# Substitutions in a minibinder against cyanobacterial ComFB

The binder covers a largely hydrophobic, helical surface near the C-terminus of the competence protein ComFB from Cyanobacteriota. Alanines, valines and leucines make up much of this surface, with aromatic and basic side chains among them.

Target sequence: MLNRNSSSPKVYHNVIELLVTEEVQEQLKKVPHNLQPYIEPVEVATYALNRLPALYASSEEGQKRQLKYARQQLQEQITLAVRQGIMAVQRDPIRNSTPLSWISDDRLEAAQRALEALRLVLNRPDLSWETLVPVVRQALYKAARKQKH

Starting binder, 67 residues: PSRDEIMRVIYKLDNFDPPDHNINPEVIAEIIEALKRGDREELKRIYEENPDDPLISALALLLMLLI

This is the structural model for those sequences.
């Protein structure tokens, strides 16, 4: 993400993202501490944003007006959508997902897909980049034993 | 591949620094695609073309033995 100050070209953005981000953080504070590592804030925000209307602004004055409108008219919908997102993510606490990354998307996506495939091939659903080397080493030792004679 | 060859690959892998910052995902993707096709010749090529990458070499060799 490239961030430029007062001389930057005009941009536009969905002000609902700001309110959803705030609401996710507030509701996550209410989740028991031992469950928080299983709830990814970005997944909750994504769930909520897909169920809320978008409100775009392209100026500071427009953003101020749209935020005021959303807080007055949409906050109940935002609160509900975020609560539903937290509930939805909790129902699938072991799922893995590949983060989106616009800067290194090709390489990171290929790496994550490769790791997912290795988990299946090696029958190690908990395989990570940190455990890959030990797992491969152990498998090679087993293969070496089969190469008798 | 021979037992001695497998053990040499293990030795190189034991001297490999942790892979957090040195993973080559493009080559690993090639390995996985070759595995999906059952393409032993492509896995052998990858193994032979990456002697200085202990993780890639070990993966290619291992996966050749699994198919």
């Amino acid at each position: 993400m490239l961030n430029r100050n007062s001389s930057s070209p005009k941009v536009y953005h969905n002000v609902i993202e700001l309110l959803v981000t705030e609401e996710v953080q507030e509701q996550l504070k209410k989740v028991p501490h031992n469950l928080q590592p299983y709830i990814e804030p970005v997944e909750v925000a994504t769930y909520a944003l897909n169920r809320l209307p978008a409100l775009y602004a392209s100026s500071e004055e427009g953003q101020k007006r749209q935020l005021k409108y959303a807080r007055q008219q949409l906050q109940e919908q935002i609160t509900l959508a975020v609560r539903q997102g937290i509930m939805a993510v909790q129902r699938d606490p072991i799922r893995n997902s590949t983060p989106l990354s616009w800067i290194s998307d090709d390489r990171l996506e290929a790496a994550q897909r490769a790791l997912e495939a290795l988990r299946l091939v090696l029958n190690r659903p908990d395989l990570s980049w940190e455990t890959l080397v030990p797992v491969v080493r152990q498998a090679l030792y087993k293969a070496a034993r089969k190469q008798k004679h | 591949p021979s037992r001695d060859e497998i053990m040499r690959v293990i030795y190189k892998l034991d001297n490999f620094d942790p892979p957090d910052h040195n993973i080559n995902p493009e080559v690993i993707a090639e390995i996985i695609e070759a595995l999906k096709r059952g393409d032993r010749e492509e896995l052998k090529r990858i193994y032979e073309e990456n002697p200085d990458d202990p993780l890639i070499s070990a993966l290619a060799l291992l996966l050749m033995l699994l198919i």

Binder helix 1 lies along the target from V133 to Q147, helix 2 runs from R107 to V121, and helix 4 meets L132, V136, A139 and L140. All structures and binding changes here are computed, not measured. Each mutant is built on and compared with the incumbent, the best design so far.

## A29M

The A29M mutant is predicted to be an improved binder. In helix 2, A29 only grazes the target's A110 and A114, whereas methionine rests against A114. Its longer nonpolar chain probably fills space above that small residue. Binder P25 and I28 also gain contacts with target A110 and L118, respectively, although binder E26 loses its salt bridge to R107. This mutant becomes the incumbent.

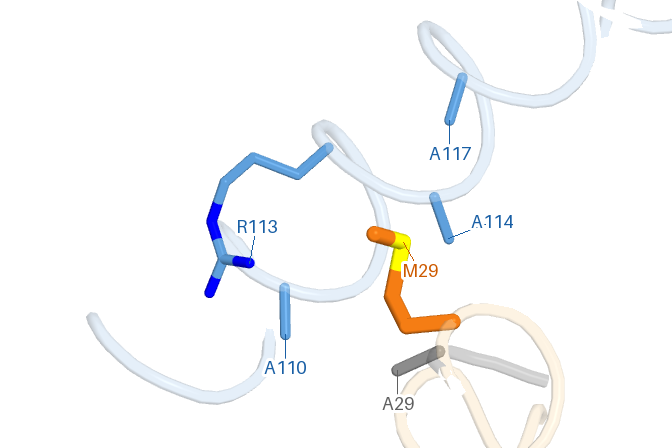
A29M beside target A110, R113, A114 and A117, with the old side chain gray, the new one orange and target residues blue. Here and below, any dashes link polar atoms that lie close in one sampled model; the description keeps to bonds found in a majority of the models.

## M7H and P25D

Predicted binding by the M7H/P25D mutant trails that of the incumbent by a wide margin. In helix 1, histidine at position 7 trades the target's Y141 for A144. In helix 2, P25 covers the target's A110 and A111, but aspartate finds no lasting partner. A carboxylate seems ill suited to two methyl groups, though either substitution could be responsible.

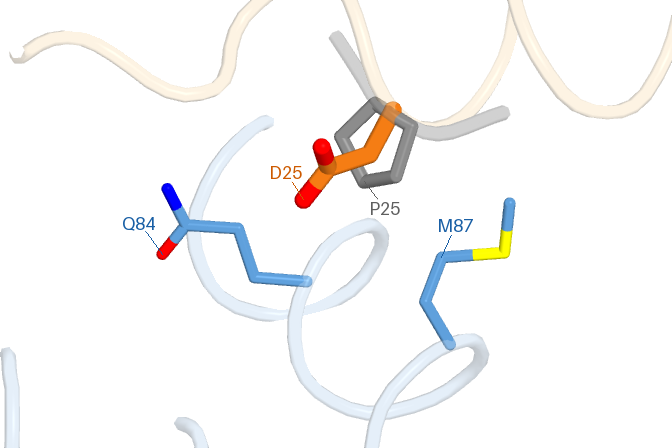
P25D near target Q84 and M87, with the old binder superimposed on the new pose.

## F16Y and L66R

Grafting F16Y and L66R onto the incumbent improves its modelled grip on the target. Tyrosine at loop position 16 keeps phenylalanine's contact with the target's V133. In helix 4, L66 skims the target's V121, and arginine skims both V121 and L122. Both replacements add polarity, which may suit partly exposed positions, but these small contact changes do not explain the gain. Both are carried forward with A29M.

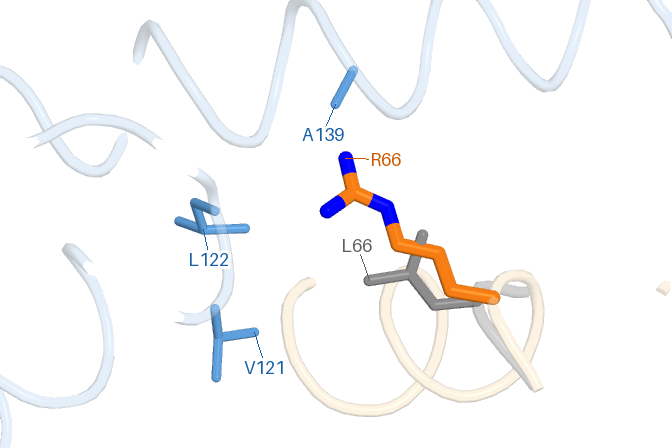
L66R with target V121, L122 and A139.

## L62N

Following L62N, the binder is expected to hold the target less tightly. Leucine in helix 4 spans the target's V136, A139 and L140, while asparagine retains only L140. The shorter, polar amide probably leaves this hydrophobic patch underfilled.

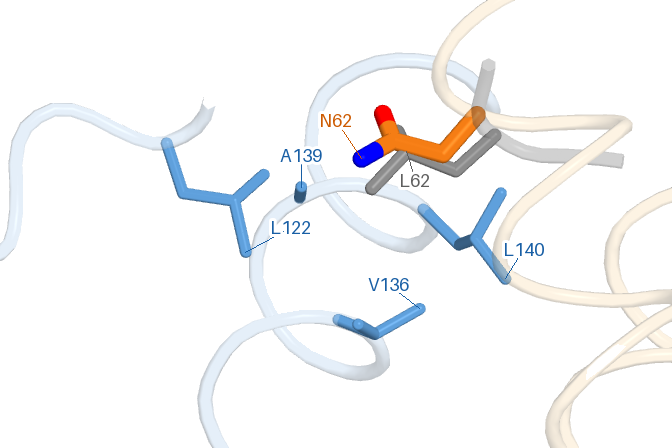
L62N with target L122, V136, A139 and L140.

## R3E and N22P

For R3E with N22P, the prediction is an impaired binder. R3, early in helix 1, touches the target's A144 and hydrogen-bonds to its backbone. Glutamate keeps the touch but exchanges the hydrogen bond for a salt bridge to target K148. In the loop, N22 brushes the target's N34, whereas proline meets W129, and neighboring binder I23 loses target P32. The new contacts evidently fail to offset the combined cost.

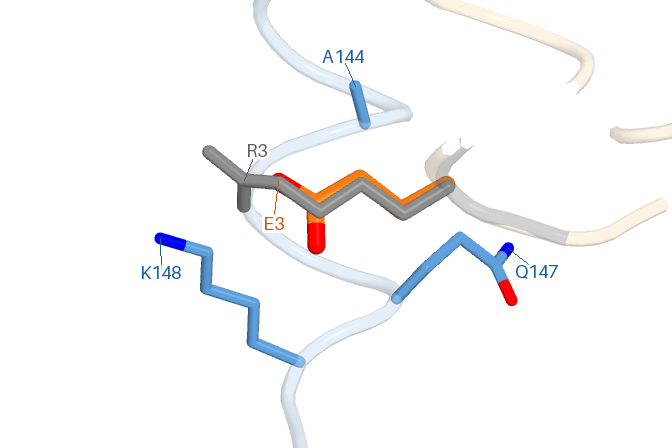
R3E with target A144, Q147 and K148, the old binder overlaid on the new pose.

## L13N and I32E

Computed binding by the L13N/I32E mutant falls far below that of the incumbent. L13 in helix 1 normally rests on the target's V133 and R137, and I32 in helix 2 on A117 and L118. The mutant cannot be placed reliably on the target, so its contacts are unknown. Polar groups at two hydrophobic contact sites plausibly disrupt the interface, but their shares cannot be separated.

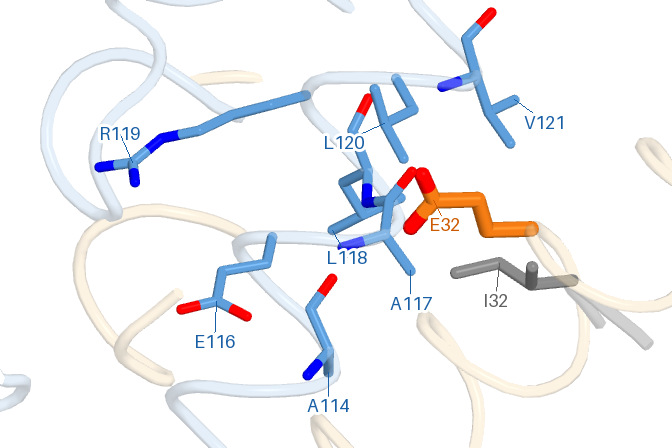
I32E with target A114, A117, L118, V121 and their neighbors, the mutant superimposed on the earlier pose.

## L61V

Introducing L61V leaves the predicted grip essentially unchanged. Leucine in helix 4 lies against the target's L140, which the shorter valine scarcely reaches. This contact appears dispensable, perhaps because binder I6, I10 and L62 also cover L140. The incumbent stays.

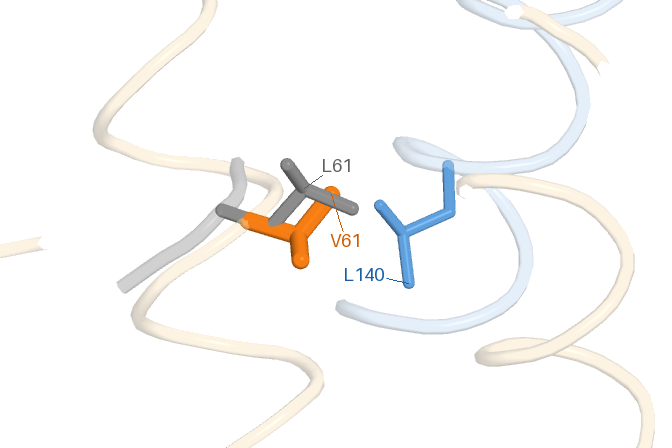
L61V beside target L140.

## I32L

With I32L, the binder is predicted to bind less tightly. Isoleucine contacts the target's A117 and L118, but leucine keeps only L118, and binder M29 also loses A117. Because the two side chains are isomers, the loss points to shape: branching nearer the backbone seems to fit this site better.

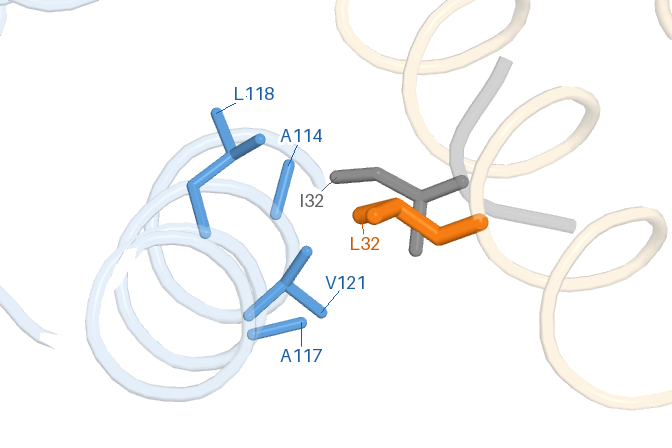
I32L with target A114, A117, L118 and V121.

## P51R and I67L

The P51R/I67L mutant is modelled as an equivalent binder. Neither loop position 51 nor terminal position 67 engages the target consistently, before or after substitution, which probably explains the tolerance. Neither change is kept.

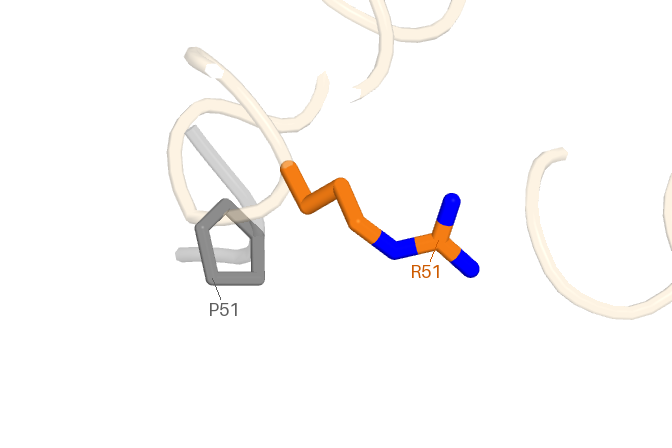
P51R, with no target residue close enough to show.

## I10D and L61F

Predicted binding by the I10D/L61F mutant resembles that of the incumbent. I10 in helix 1 contacts the target's L140 and Y141. Aspartate gives up Y141 but forms a salt bridge with target R137. Phenylalanine at binder position 61 keeps L140, and binder V9 now reaches it too. These contacts may compensate for the lost isoleucine, but the incumbent stands.

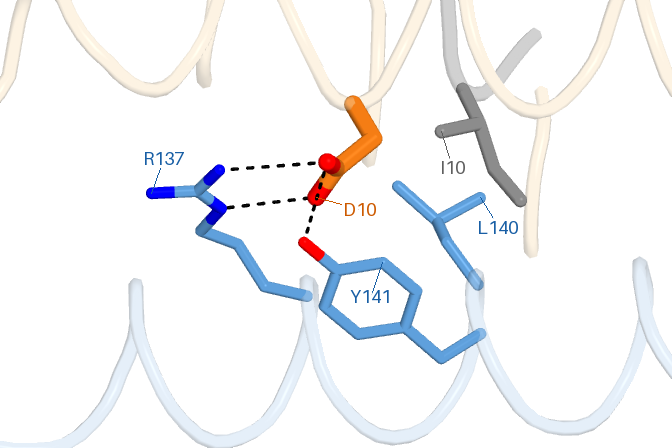
I10D with target R137, L140 and Y141.

## I6T and I28L

Adding I6T and I28L loosens the computed grip. I6 in helix 1 reaches the target's L140, A143, A144 and Q147. Threonine keeps A144 and hydrogen-bonds to Q147, but loses the other two. In helix 2, leucine at position 28 retains target A114 and W129 while losing L118. Reduced nonpolar coverage at either site could account for the decline.

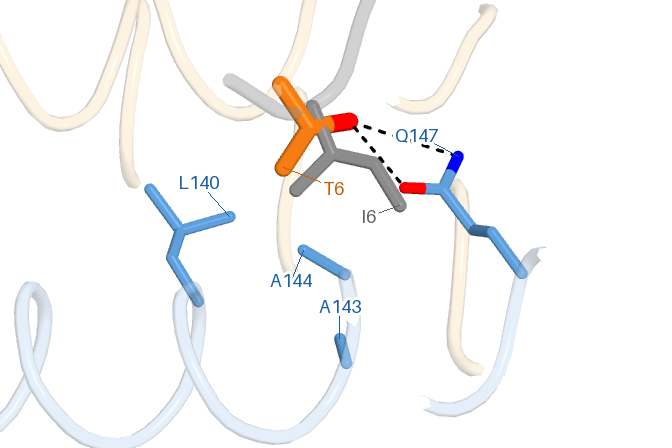
I6T with target L140, A143, A144 and Q147.

## R3M and L55E

After R3M and L55E, weaker binding is expected. Methionine at position 3 loses the hydrogen bond to the target's A144, but touches A144 and K148 and bonds through its backbone to Q147. In helix 4, glutamate at position 55 leaves leucine's partner, target L132, for V133. Placing a charge against this nonpolar surface is a plausible cost, although it is not tested alone.

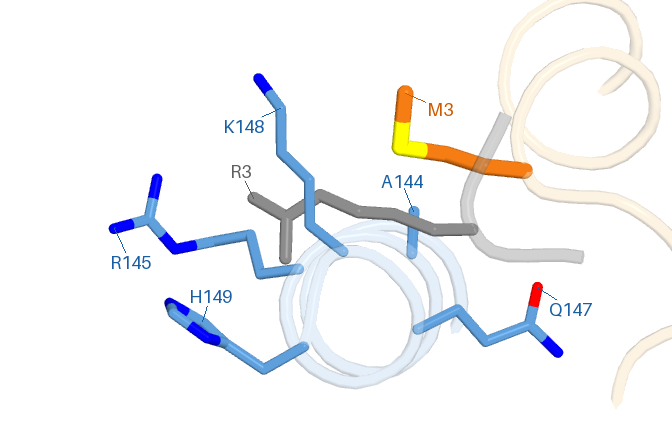
R3M with target A144, R145, Q147, K148 and H149.

## I6N and R66G

The verdict predicted for I6N with R66G is a severely impaired binder. Asparagine at position 6 makes only glancing contact with the target's L140, A144 and Q147. Glycine at position 66 loses arginine's light contact with target V121 and L122, and may also destabilize helix 4. Both effects could contribute.

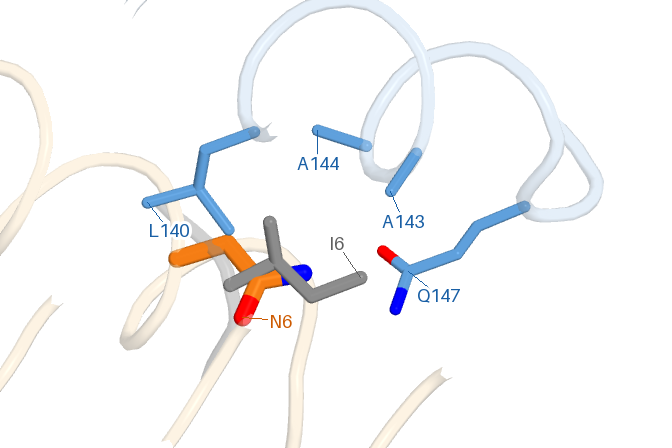
I6N with target L140, A143, A144 and Q147.

## I6Q and L63V

Modelled binding by the I6Q/L63V mutant lags far behind that of the incumbent. Like threonine, glutamine at position 6 keeps target A144 and hydrogen-bonds to Q147 while abandoning L140 and A143. In helix 4, shortening L63 to valine removes its contact with target V121. The recurring losses suggest that position 6 prefers a hydrophobic residue, although each polar replacement comes with a second substitution.

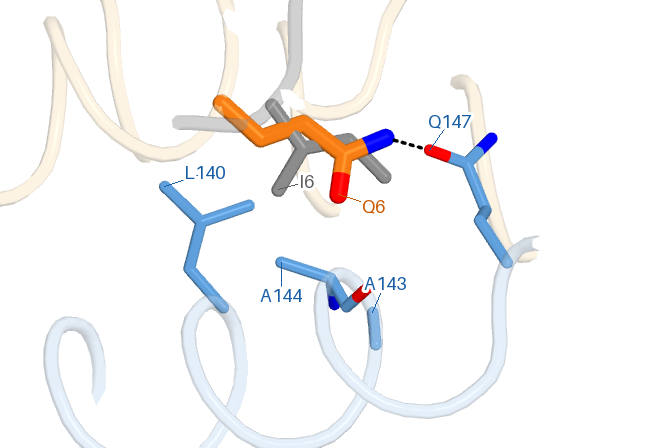
I6Q with target L140, A143, A144 and Q147.

## R3I and P19I

Grafting on R3I and P19I leaves the predicted grip about the same. Isoleucine at position 3 shifts from the target's A144 to Q147 and K148. At loop position 19, isoleucine preserves a backbone hydrogen bond to target H33 and adds contacts with K30, V31 and W129. Either both changes matter little or their effects cancel. Neither is retained.

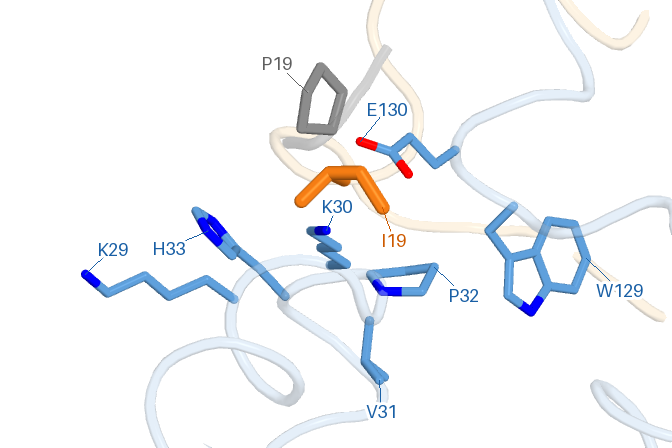
P19I with target K29 to H33, W129 and E130.

## M29E and R66W

Following M29E and R66W, the binder is expected to bind much less tightly. In the incumbent, M29 covers the target's A114 and A117. Glutamate keeps A114 and forms a salt bridge with R113, but loses A117, while binder I32 loses target L118. Tryptophan at position 66 sits more firmly against target V121 and L122. Disturbed packing along helix 2 may outweigh these additions, though the bulky ring could also be a burden.

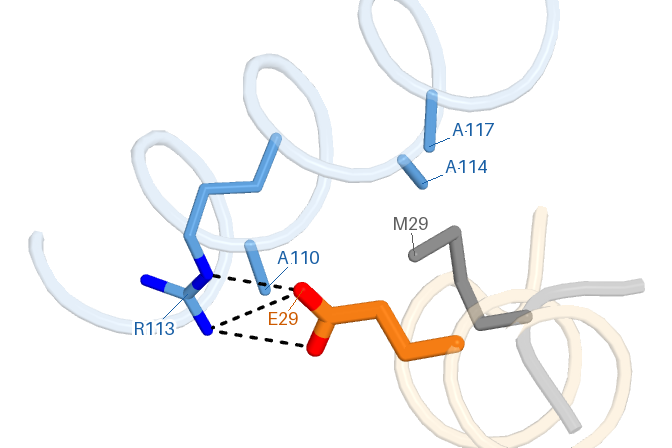
M29E with target A110, R113, A114 and A117.

## M29Q and L65R

The M29Q/L65R mutant is computed to be a greatly impaired binder. Glutamine at position 29 only brushes the target's R113 and A114 and loses A117. In helix 4, arginine at position 65 settles against target A143, which leucine grazes along with Q147. Glutamine is close to methionine in size, so the result fits a preference for nonpolar character at position 29, though L65R may contribute.

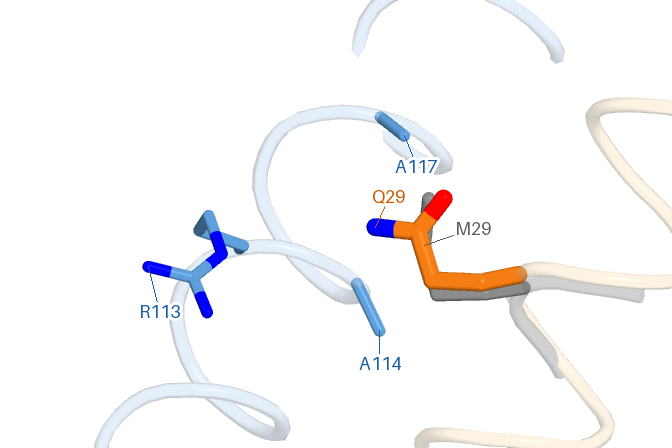
M29Q with target R113, A114 and A117.

## The resulting design and the target's preferences

The best design carries A29M, F16Y and L66R. Its interface is modelled with confidence, and its predicted binding is far better than that of the starting binder.

Final sequence: PSRDEIMRVIYKLDNYDPPDHNINPEVIMEIIEALKRGDREELKRIYEENPDDPLISALALLLMLRI

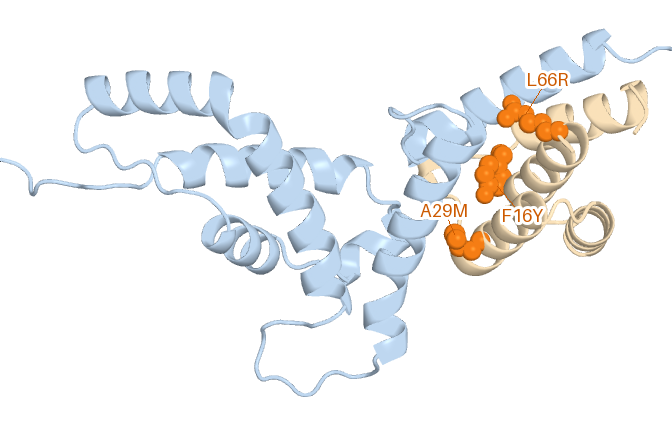
The final complex, with the target pale blue, the binder pale orange and side chains that differ from the start as orange spheres.

The predictions favor well-fitted nonpolar side chains across the target's helices. Single substitutions give the clearest evidence: methionine at binder position 29 over target A114 and A117, isoleucine at 32 against A117 and L118, and leucine at 62 across V136, A139 and L140. Paired substitutions suggest, less firmly, keeping binder I6, L13, P25, I28, L55 and L63. Y16 and R66 are favored as a pair.

Binder positions 51, 61 and 67 appear permissive, and aspartate at 10, near target R137, is tolerated alongside F61. Elsewhere, the predictions argue against trading hydrophobic coverage for polar groups, especially at binder positions 6, 29 and 62, even when a new hydrogen bond or salt bridge forms.